# Substitutions in a nanobody against a bacterial endonuclease/exonuclease/phosphatase family protein

How can a binder grip a surface where hydrophobic side chains lie among charges, amides and exposed backbone? Covering the former is usually favorable, but each polar group buried along with them gives up water and needs a new partner. That was the problem posed by a site spanning strands, helices and loops on a bacterial protein of the endonuclease/exonuclease/phosphatase family.

Target sequence: MQQAIKVLSYNIHKGMNMGNRKWVLDNIRRLIRRAGADVVFLQEVAGDAGRKTDVSQFEYLADSVWQHYAYGKNAVYDAGHHGNAILSKFPFISWCNQDISTNRFEHRGVLHGVIANEANPEQECHLLCVHLNLLEAGRRKQLQRICRYVREQVPEGAGLILAGDMNDWLQNASRLLTGQLGLQEAFKVAKGRYARTFPAILPVLPLDRIYFRNCDLLHCERVSLVNEPQLSDHLPLLANFGYQE

Starting nanobody (VHH) sequence: EVQLVESGGGVVQPGGSLRLSCAASGFTHNPPAMYWYRQAAGIERELIASIDKSQITFYVDSVKGRFTISRDNSENTMYLQMNSLRAEDTGLYYCAAPTNPPLDEGVPEWYSYWGQGTLVTVSS

A model of the two together, with the target as the first chain:
Amino acid sequence: MQQAIKVLSYNIHKGMNMGNRKWVLDNIRRLIRRAGADVVFLQEVAGDAGRKTDVSQFEYLADSVWQHYAYGKNAVYDAGHHGNAILSKFPFISWCNQDISTNRFEHRGVLHGVIANEANPEQECHLLCVHLNLLEAGRRKQLQRICRYVREQVPEGAGLILAGDMNDWLQNASRLLTGQLGLQEAFKVAKGRYARTFPAILPVLPLDRIYFRNCDLLHCERVSLVNEPQLSDHLPLLANFGYQE
Amino acid sequence: EVQLVESGGGVVQPGGSLRLSCAASGFTHNPPAMYWYRQAAGIERELIASIDKSQITFYVDSVKGRFTISRDNSENTMYLQMNSLRAEDTGLYYCAAPTNPPLDEGVPEWYSYWGQGTLVTVSS
């Protein structure tokens, strides 16, 4: 009986590292399969604008992993687009991509998925996948919009997991997320410090986060890529949560 | 004052068993989860098992099947039954539990309280 939810958060850098893109994506998919997470939050997932011969990255990554997925198309270019994705073992009750852009030139969204709480199917578990701006001023506005969105759209008693690339090298995001939403960060709770995830070869910046409320943190770890440092410039994060009733 | 007190450590031969206890006091509510960590000499602490208020458990692969975590919510006490002990299990065993988040401005980032540890030595 499944009594816990395992999540993975991974900024995959559009599958673009120093190596062959196909080889990189294949190895990212293998990593996702090995992790065995019930829900996978992906950032910087690339797609194709109108090319009929290409398979989207999230479809390729989901192959033989999970049949339920959501994709939030955020940035659009002549040759393609990129955004956030959520891969799920469980069907979505709903999903949407909420616009949190701070100007007309930077298109950012919060990908919001809703699944049933396995411990209590009458309740919902809310999943937010985020990828925030590099500059602090834009990031602060995005966090305020996320806080407002969550207060309006996520019931206070529902389980909530908010994960992704916060780009929070100044470490200010938790003040808003904790103060306004009551969210806790997995690595801060378990280990006393955020996980260092960037750059993957010599991690010094704690850019990637897993925030939660109304579920119990059981374990978290930063996935080591010692043998595969060329897959992404970010390291993946894993966490296990117990469902609350 | 929040306190976590471990007990039950000792010296045991390989293949032996020990039962560790962690008594928690001073929490306004039972902590949502409690953790056992292990630290071998010169190595960073590692989580080995955890349990929440609903008795949902987690084990790392190296102890799965040999260790059993349990929790008595009425006594606010956590246990670790360790069977089939190996030399690699030698180390300091720490109990940890997260704080309950308060509602105030400038809320500090949340963290776990830690006990002082109980020594387990598995020696042939």

All structures and binding changes described here came from computational prediction, not from experiment. Residues are numbered sequentially along each chain, without an antibody numbering scheme. Each step was made on the best design so far, called the parent, and compared with it.

Step 1. Y35D/I56V, in CDR1 and CDR2, was predicted to bind far more weakly. In the parent, Tyr35 hydrogen-bonded to the backbone of target Leu217 and rested against Leu218, while binder Ile56 lay against target Gln3 and Gly242. The variant could not be placed reliably on the target. Both substitutions removed hydrophobic surface, and one added a charge, but this step could not separate their effects.

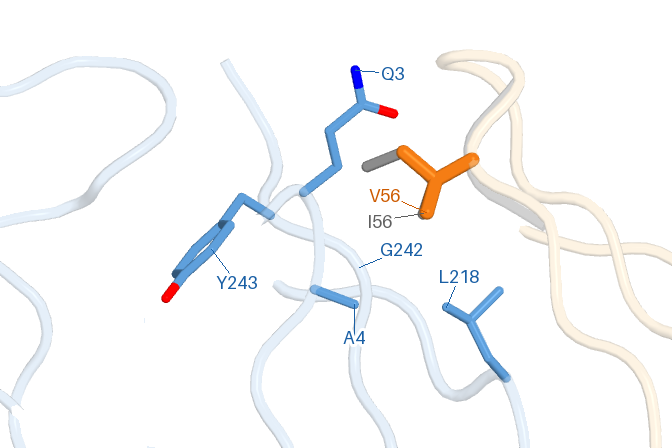
I56V laid onto the parent's pose near target Gln3, Leu218 and Gly242, with the old side chain gray, the new one orange and target residues blue. Dashes in these pictures mark polar contacts in a single prediction; the description keeps to bonds found in a majority of the models.

Step 2. Y111F, in CDR3, was expected to hurt greatly. Binder Tyr111 only grazed target Lys188 and Val189, yet removing its hydroxyl left no dependable binding arrangement. Such light contacts did not explain so large a loss. The starting design remained the parent.

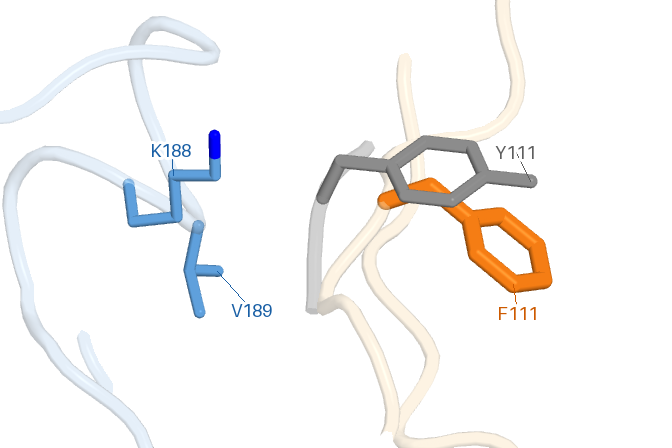
Y111F beside target Lys188 and Val189.

Step 3. With S54N, in CDR2, predicted binding was greatly improved. Ser54 had no consistent partner, whereas Asn54 brushed target Asp216, Tyr243, Gln244 and Glu245. Next door, binder Lys53 gained a salt bridge to target Asp216. Asparagine reaches farther than serine and can both donate and accept hydrogen bonds, so it may have settled the loop against this polar patch and helped the lysine find its partner. This variant became the parent.

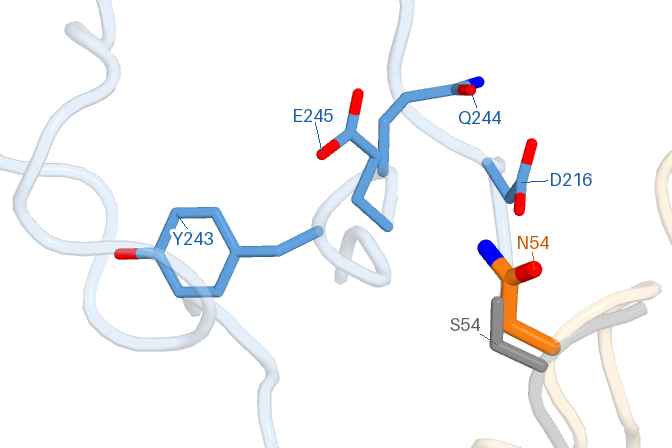
S54N with target Asp216, Tyr243, Gln244 and Glu245.

Step 4. V107P, in CDR3, was expected to give a much weaker binder. Neither the valine in this parent nor the proline held a lasting contact with the target. Elsewhere, binder Ile56 came to lie against target Leu218, and binder Glu105 against target Arg175. Proline restricts the backbone and lacks an amide hydrogen, so it may have reshaped the loop at a cost these new contacts could not repay. Valine was kept.

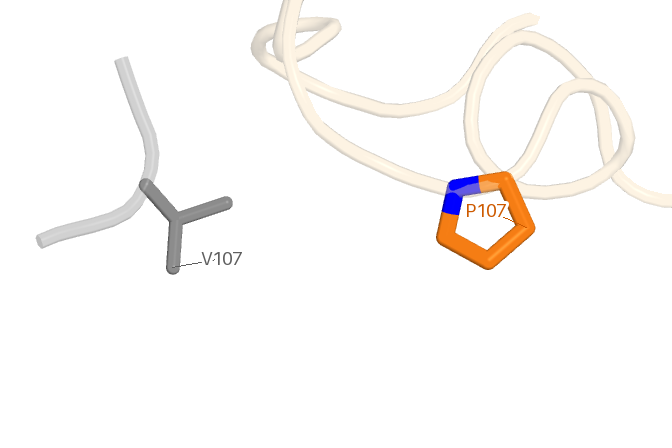
V107P, with the parent laid onto the variant's pose and no target residue near enough to draw.

Step 5. F58Y, in CDR2, left predicted binding essentially unchanged. Both rings sat against target His219 and Asn240, and tyrosine added a hydrogen bond to His219. That bond may only have compensated for the water its partners gave up, a common reason why an extra polar contact brings no net gain. The parent kept Phe58.

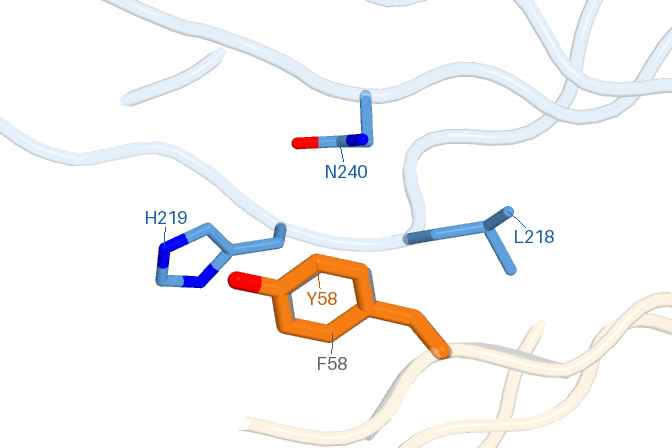
F58Y next to target Leu218, His219 and Asn240.

Step 6. The modelled interface deteriorated sharply with S50F, in CDR2. Ser50 hydrogen-bonded to the backbone of target Leu218 and fitted closely against that residue. With phenylalanine, no convincing complex emerged. The ring could not replace the hydroxyl's bond and was probably too large for a spot so near the target strand. Serine stayed.

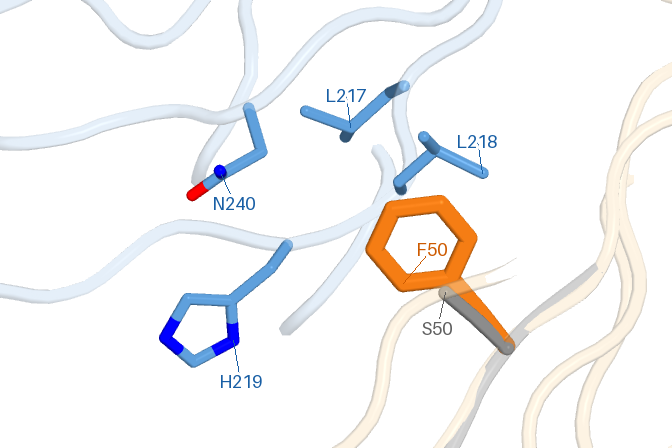
S50F laid onto the parent's pose, with target Leu217, Leu218, His219 and Asn240.

Step 7. Y35D on its own was expected to hurt severely. The parent's tyrosine bonded to the backbone of target Leu217 and covered Leu218, while the aspartate variant had no well-defined position on the target. Aspartate was probably too short to make the same bond, and its charge a poor match for leucine. This substitution, again discarded, could have accounted for the loss in step 1, although the effect of I56V remained unknown.

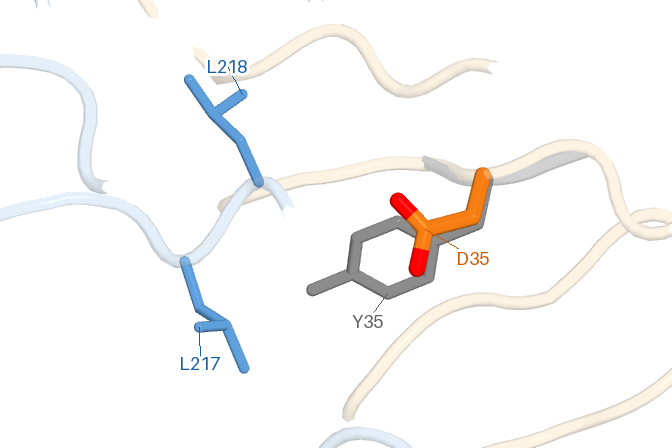
Y35D superimposed on the parent's pose beside target Leu217 and Leu218.

Step 8. S50T was predicted to bind much more weakly. Threonine preserved both the hydrogen bond to the backbone of target Leu218 and the close fit against that residue, so the contacts did not explain the drop. Together with step 6, the result suggested a space too tight to take even an extra methyl group comfortably. The parent was retained.

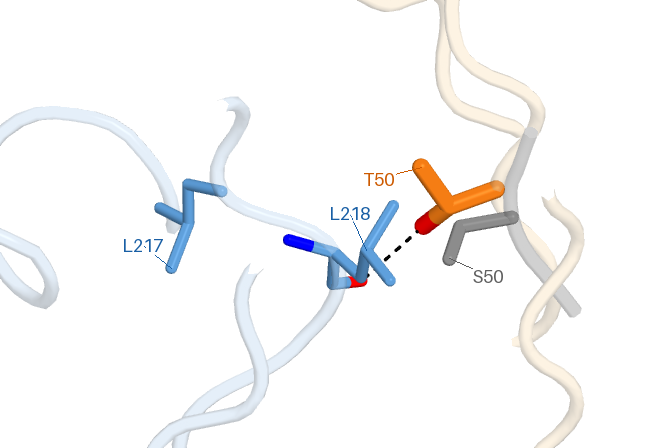
S50T alongside target Leu217 and Leu218.

Step 9. Predicted binding was reduced by I51R, in CDR2. Ile51 made only glancing contact with target Leu218, and arginine found no regular partner. In nanobodies this isoleucine commonly faces into the fold, so a long, charged replacement may have disturbed the support for neighboring binder residues Ser50 and Asp52. The substitution was dropped.

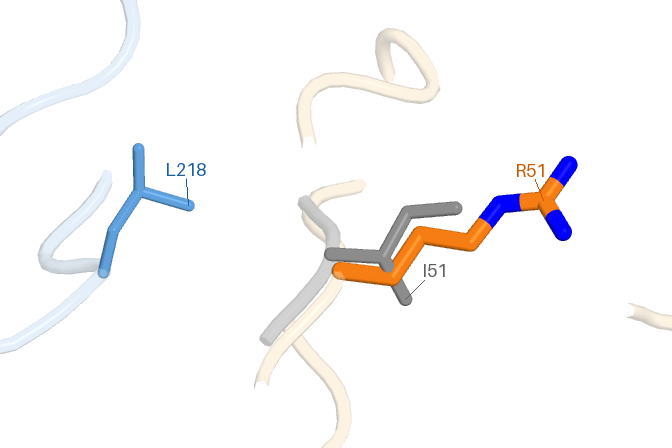
I51R near target Leu218.

Step 10. Y35F/P98A, in CDR1 and CDR3, was expected to be a far weaker binder. Phenylalanine retained the ring that had met target Leu218 but lacked the hydroxyl for bonding to the Leu217 backbone. Alanine replaced the rigid proline that had leaned on target Val189. The variant's placement was uncertain, and either change, or both, could have been responsible. Neither was carried forward.

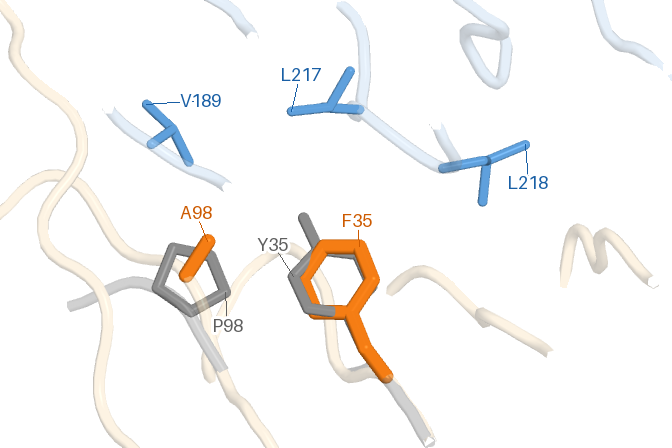
Y35F/P98A laid onto the parent's pose, with target Val189, Leu217 and Leu218.

Step 11. With D52M, in CDR2, the modelled interface deteriorated greatly. Binder Asp52 pressed against target Asp216 and Leu218, putting two negative charges close together. Methionine removed that apparent repulsion, yet yielded no trustworthy binding geometry. The short aspartate may have helped organize its own loop, or the longer methionine may not have fitted. Asp52 was kept, a reminder that an awkward-looking contact can belong to a useful residue.

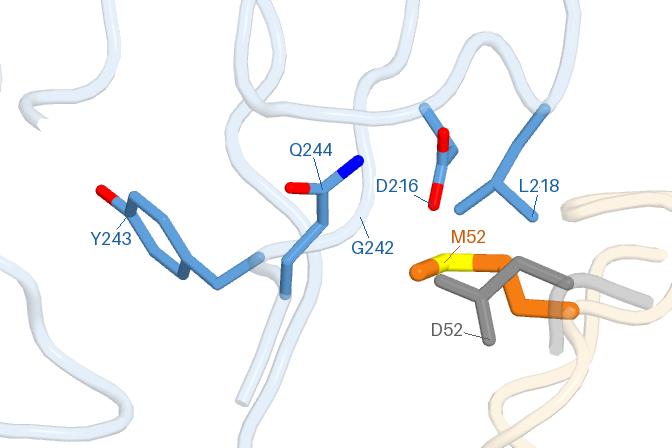
D52M among target Asp216, Leu218, Gly242, Tyr243 and Gln244.

Step 12. F58T greatly reduced predicted binding. Phe58 had offered a broad, flat face to target His219 and Asn240, and the threonine variant could not be positioned with any certainty. Since tyrosine had been tolerated in step 5, the likely requirement was an aromatic ring, whose area a small branched side chain could not supply. Phenylalanine stayed.

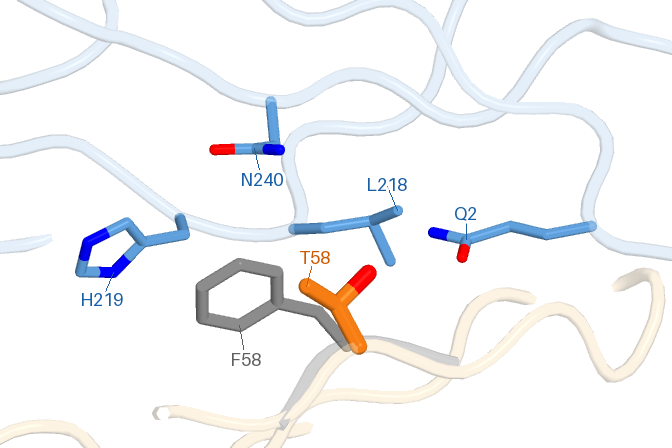
F58T overlaid on the parent's pose near target Gln2, Leu218, His219 and Asn240.

Step 13. Y35M/P108S, in CDR1 and CDR3, was predicted to bind far more weakly. Methionine was hydrophobic enough to suit target Leu218 but could not reproduce tyrosine's hydrogen bond to the Leu217 backbone. Binder Pro108 only skimmed target Thr178 and Gln184, though it may have stiffened its loop. No reliable complex was obtained, and the two effects could not be disentangled. Both substitutions were set aside.

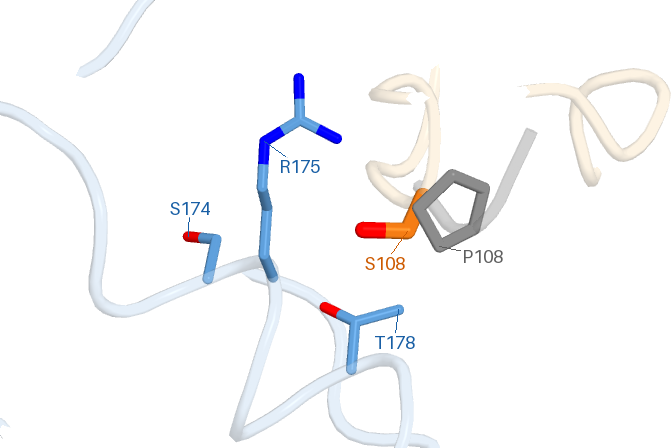
P108S laid onto the parent's pose, with target Ser174, Arg175 and Thr178.

Step 14. K53R/D104Y, in CDR2 and CDR3, was predicted to bind more tightly. Arg53 maintained the salt bridge that lysine had made to target Asp216, while binder position 104 had no persistent target contact before or after. Arginine's flat guanidinium group can engage a carboxylate through paired hydrogen bonds, and tyrosine might have acted indirectly, by removing a negative charge or altering the loop. Neither was tried alone, so the credit belonged to the pair. This variant became the parent.

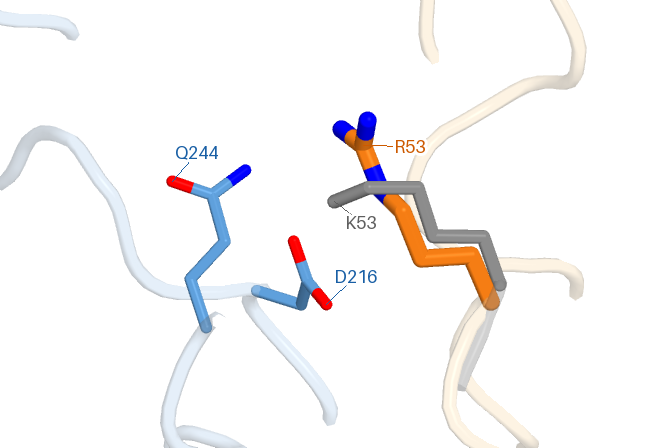
K53R with target Asp216 and Gln244.

Step 15. V107P, made on this new parent, was expected to hurt badly. Here Val107 nestled against target Arg175 and Thr178, and proline lost those contacts. Binder Trp110 also lost its backbone hydrogen bond and packing with target Gln184, and binder Ser112 lost its main-chain bond with target Val189. Because proline was also costly in step 4, when valine had no contact to lose, distortion of CDR3 was the likelier common cause. Valine was retained.

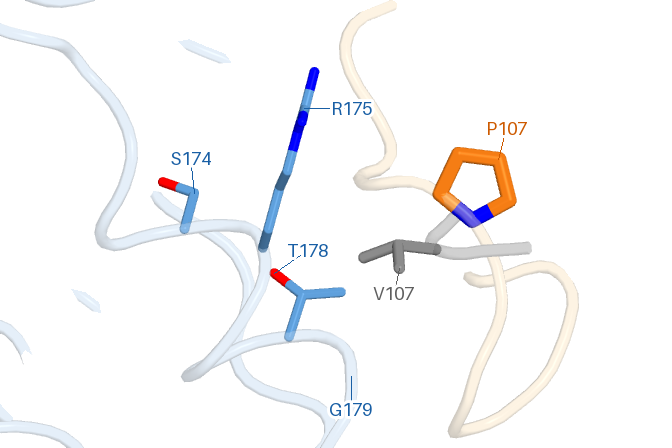
V107P beside target Ser174, Arg175, Thr178 and Gly179.

Step 16. P32G/S112T, in CDR1 and CDR3, was expected to be a weaker binder. Proline and glycine at binder position 32 both made only marginal contact with target Asp216. Thr112 kept a hydrogen bond to the backbone of target Val189 but lost the bond between the two main chains. Meanwhile, binder Tyr37 gained a bond to the backbone of target Ala190, and binder Trp110 settled against target Val189. The lost bond or glycine's flexibility may have outweighed these gains, and the pair was not kept.

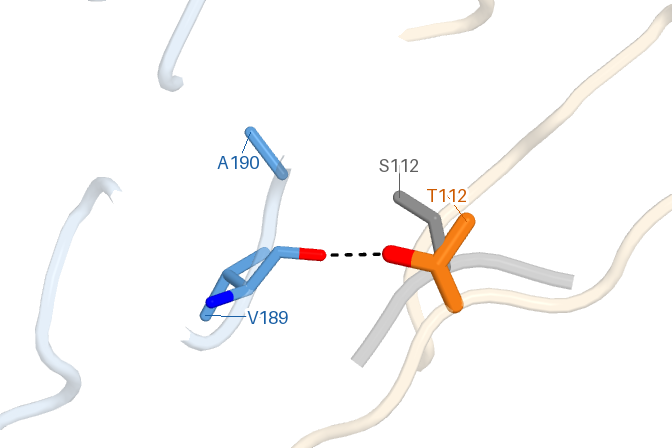
S112T next to target Val189 and Ala190.

Step 17. With S50E, predicted binding was sharply reduced. Serine had tucked against target Leu218 and bonded to its backbone, whereas the glutamate variant found no clear way to sit on the target. Like phenylalanine and threonine, glutamate was probably too large, with the added cost of burying a charge beside a leucine. The parent kept Ser50.

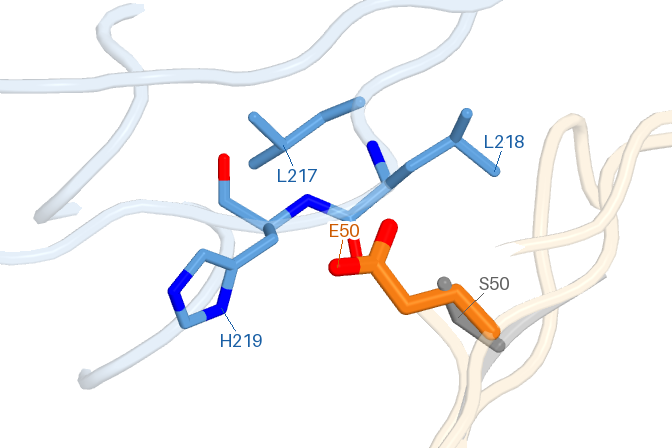
S50E superimposed on the parent's pose near target Leu217, Leu218 and His219.

The best design overall came from step 14 and carried K53R/S54N/D104Y. It was predicted to bind much more tightly than the starting nanobody, and its interface was modelled with confidence.

Final sequence: EVQLVESGGGVVQPGGSLRLSCAASGFTHNPPAMYWYRQAAGIERELIASIDRNQITFYVDSVKGRFTISRDNSENTMYLQMNSLRAEDTGLYYCAAPTNPPLYEGVPEWYSYWGQGTLVTVSS

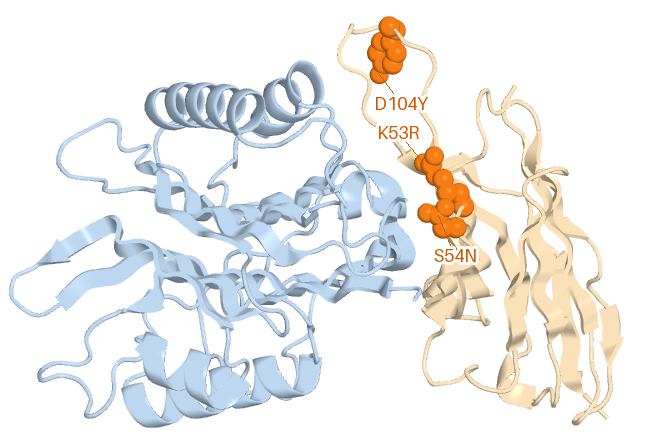
The final complex, with the target pale blue, the binder pale orange and side chains that differ from the start as orange spheres.

The predictions favored a binder fitted closely to the target strand from Asp216 to His219. That meant tyrosine at binder position 35, offering a ring and a hydroxyl, and a small serine at 50, each bonding to target backbone and touching Leu218. Binder position 58 called for an aromatic ring against target His219 and Asn240. Aspartate was preferred to methionine at 52 despite the nearby like charge, and isoleucine to arginine at 51.

At the polar edge of the site, the predictions favored binder Asn54, which in the final model hydrogen-bonded to the backbone of target Tyr243, and a positive side chain at 53 facing target Asp216. Arginine there was assessed only together with binder Tyr104. In CDR3, binder Pro98 and Ser112 held target Val189, binder Val107 lay on target Arg175 and Thr178, and binder Trp110 met target Gln184. Binder Glu109 bonded to target Ser174 and Tyr194, though neither it nor Trp110 was ever varied.

The predictions argued against added bulk at binder position 50, a negative charge at 35, loss of the ring at 58, proline at 107 and removal of the hydroxyl at 111. They favored preserving the close-fitting center of the interface and the shape of CDR3 while building polar contacts at the edge of CDR2.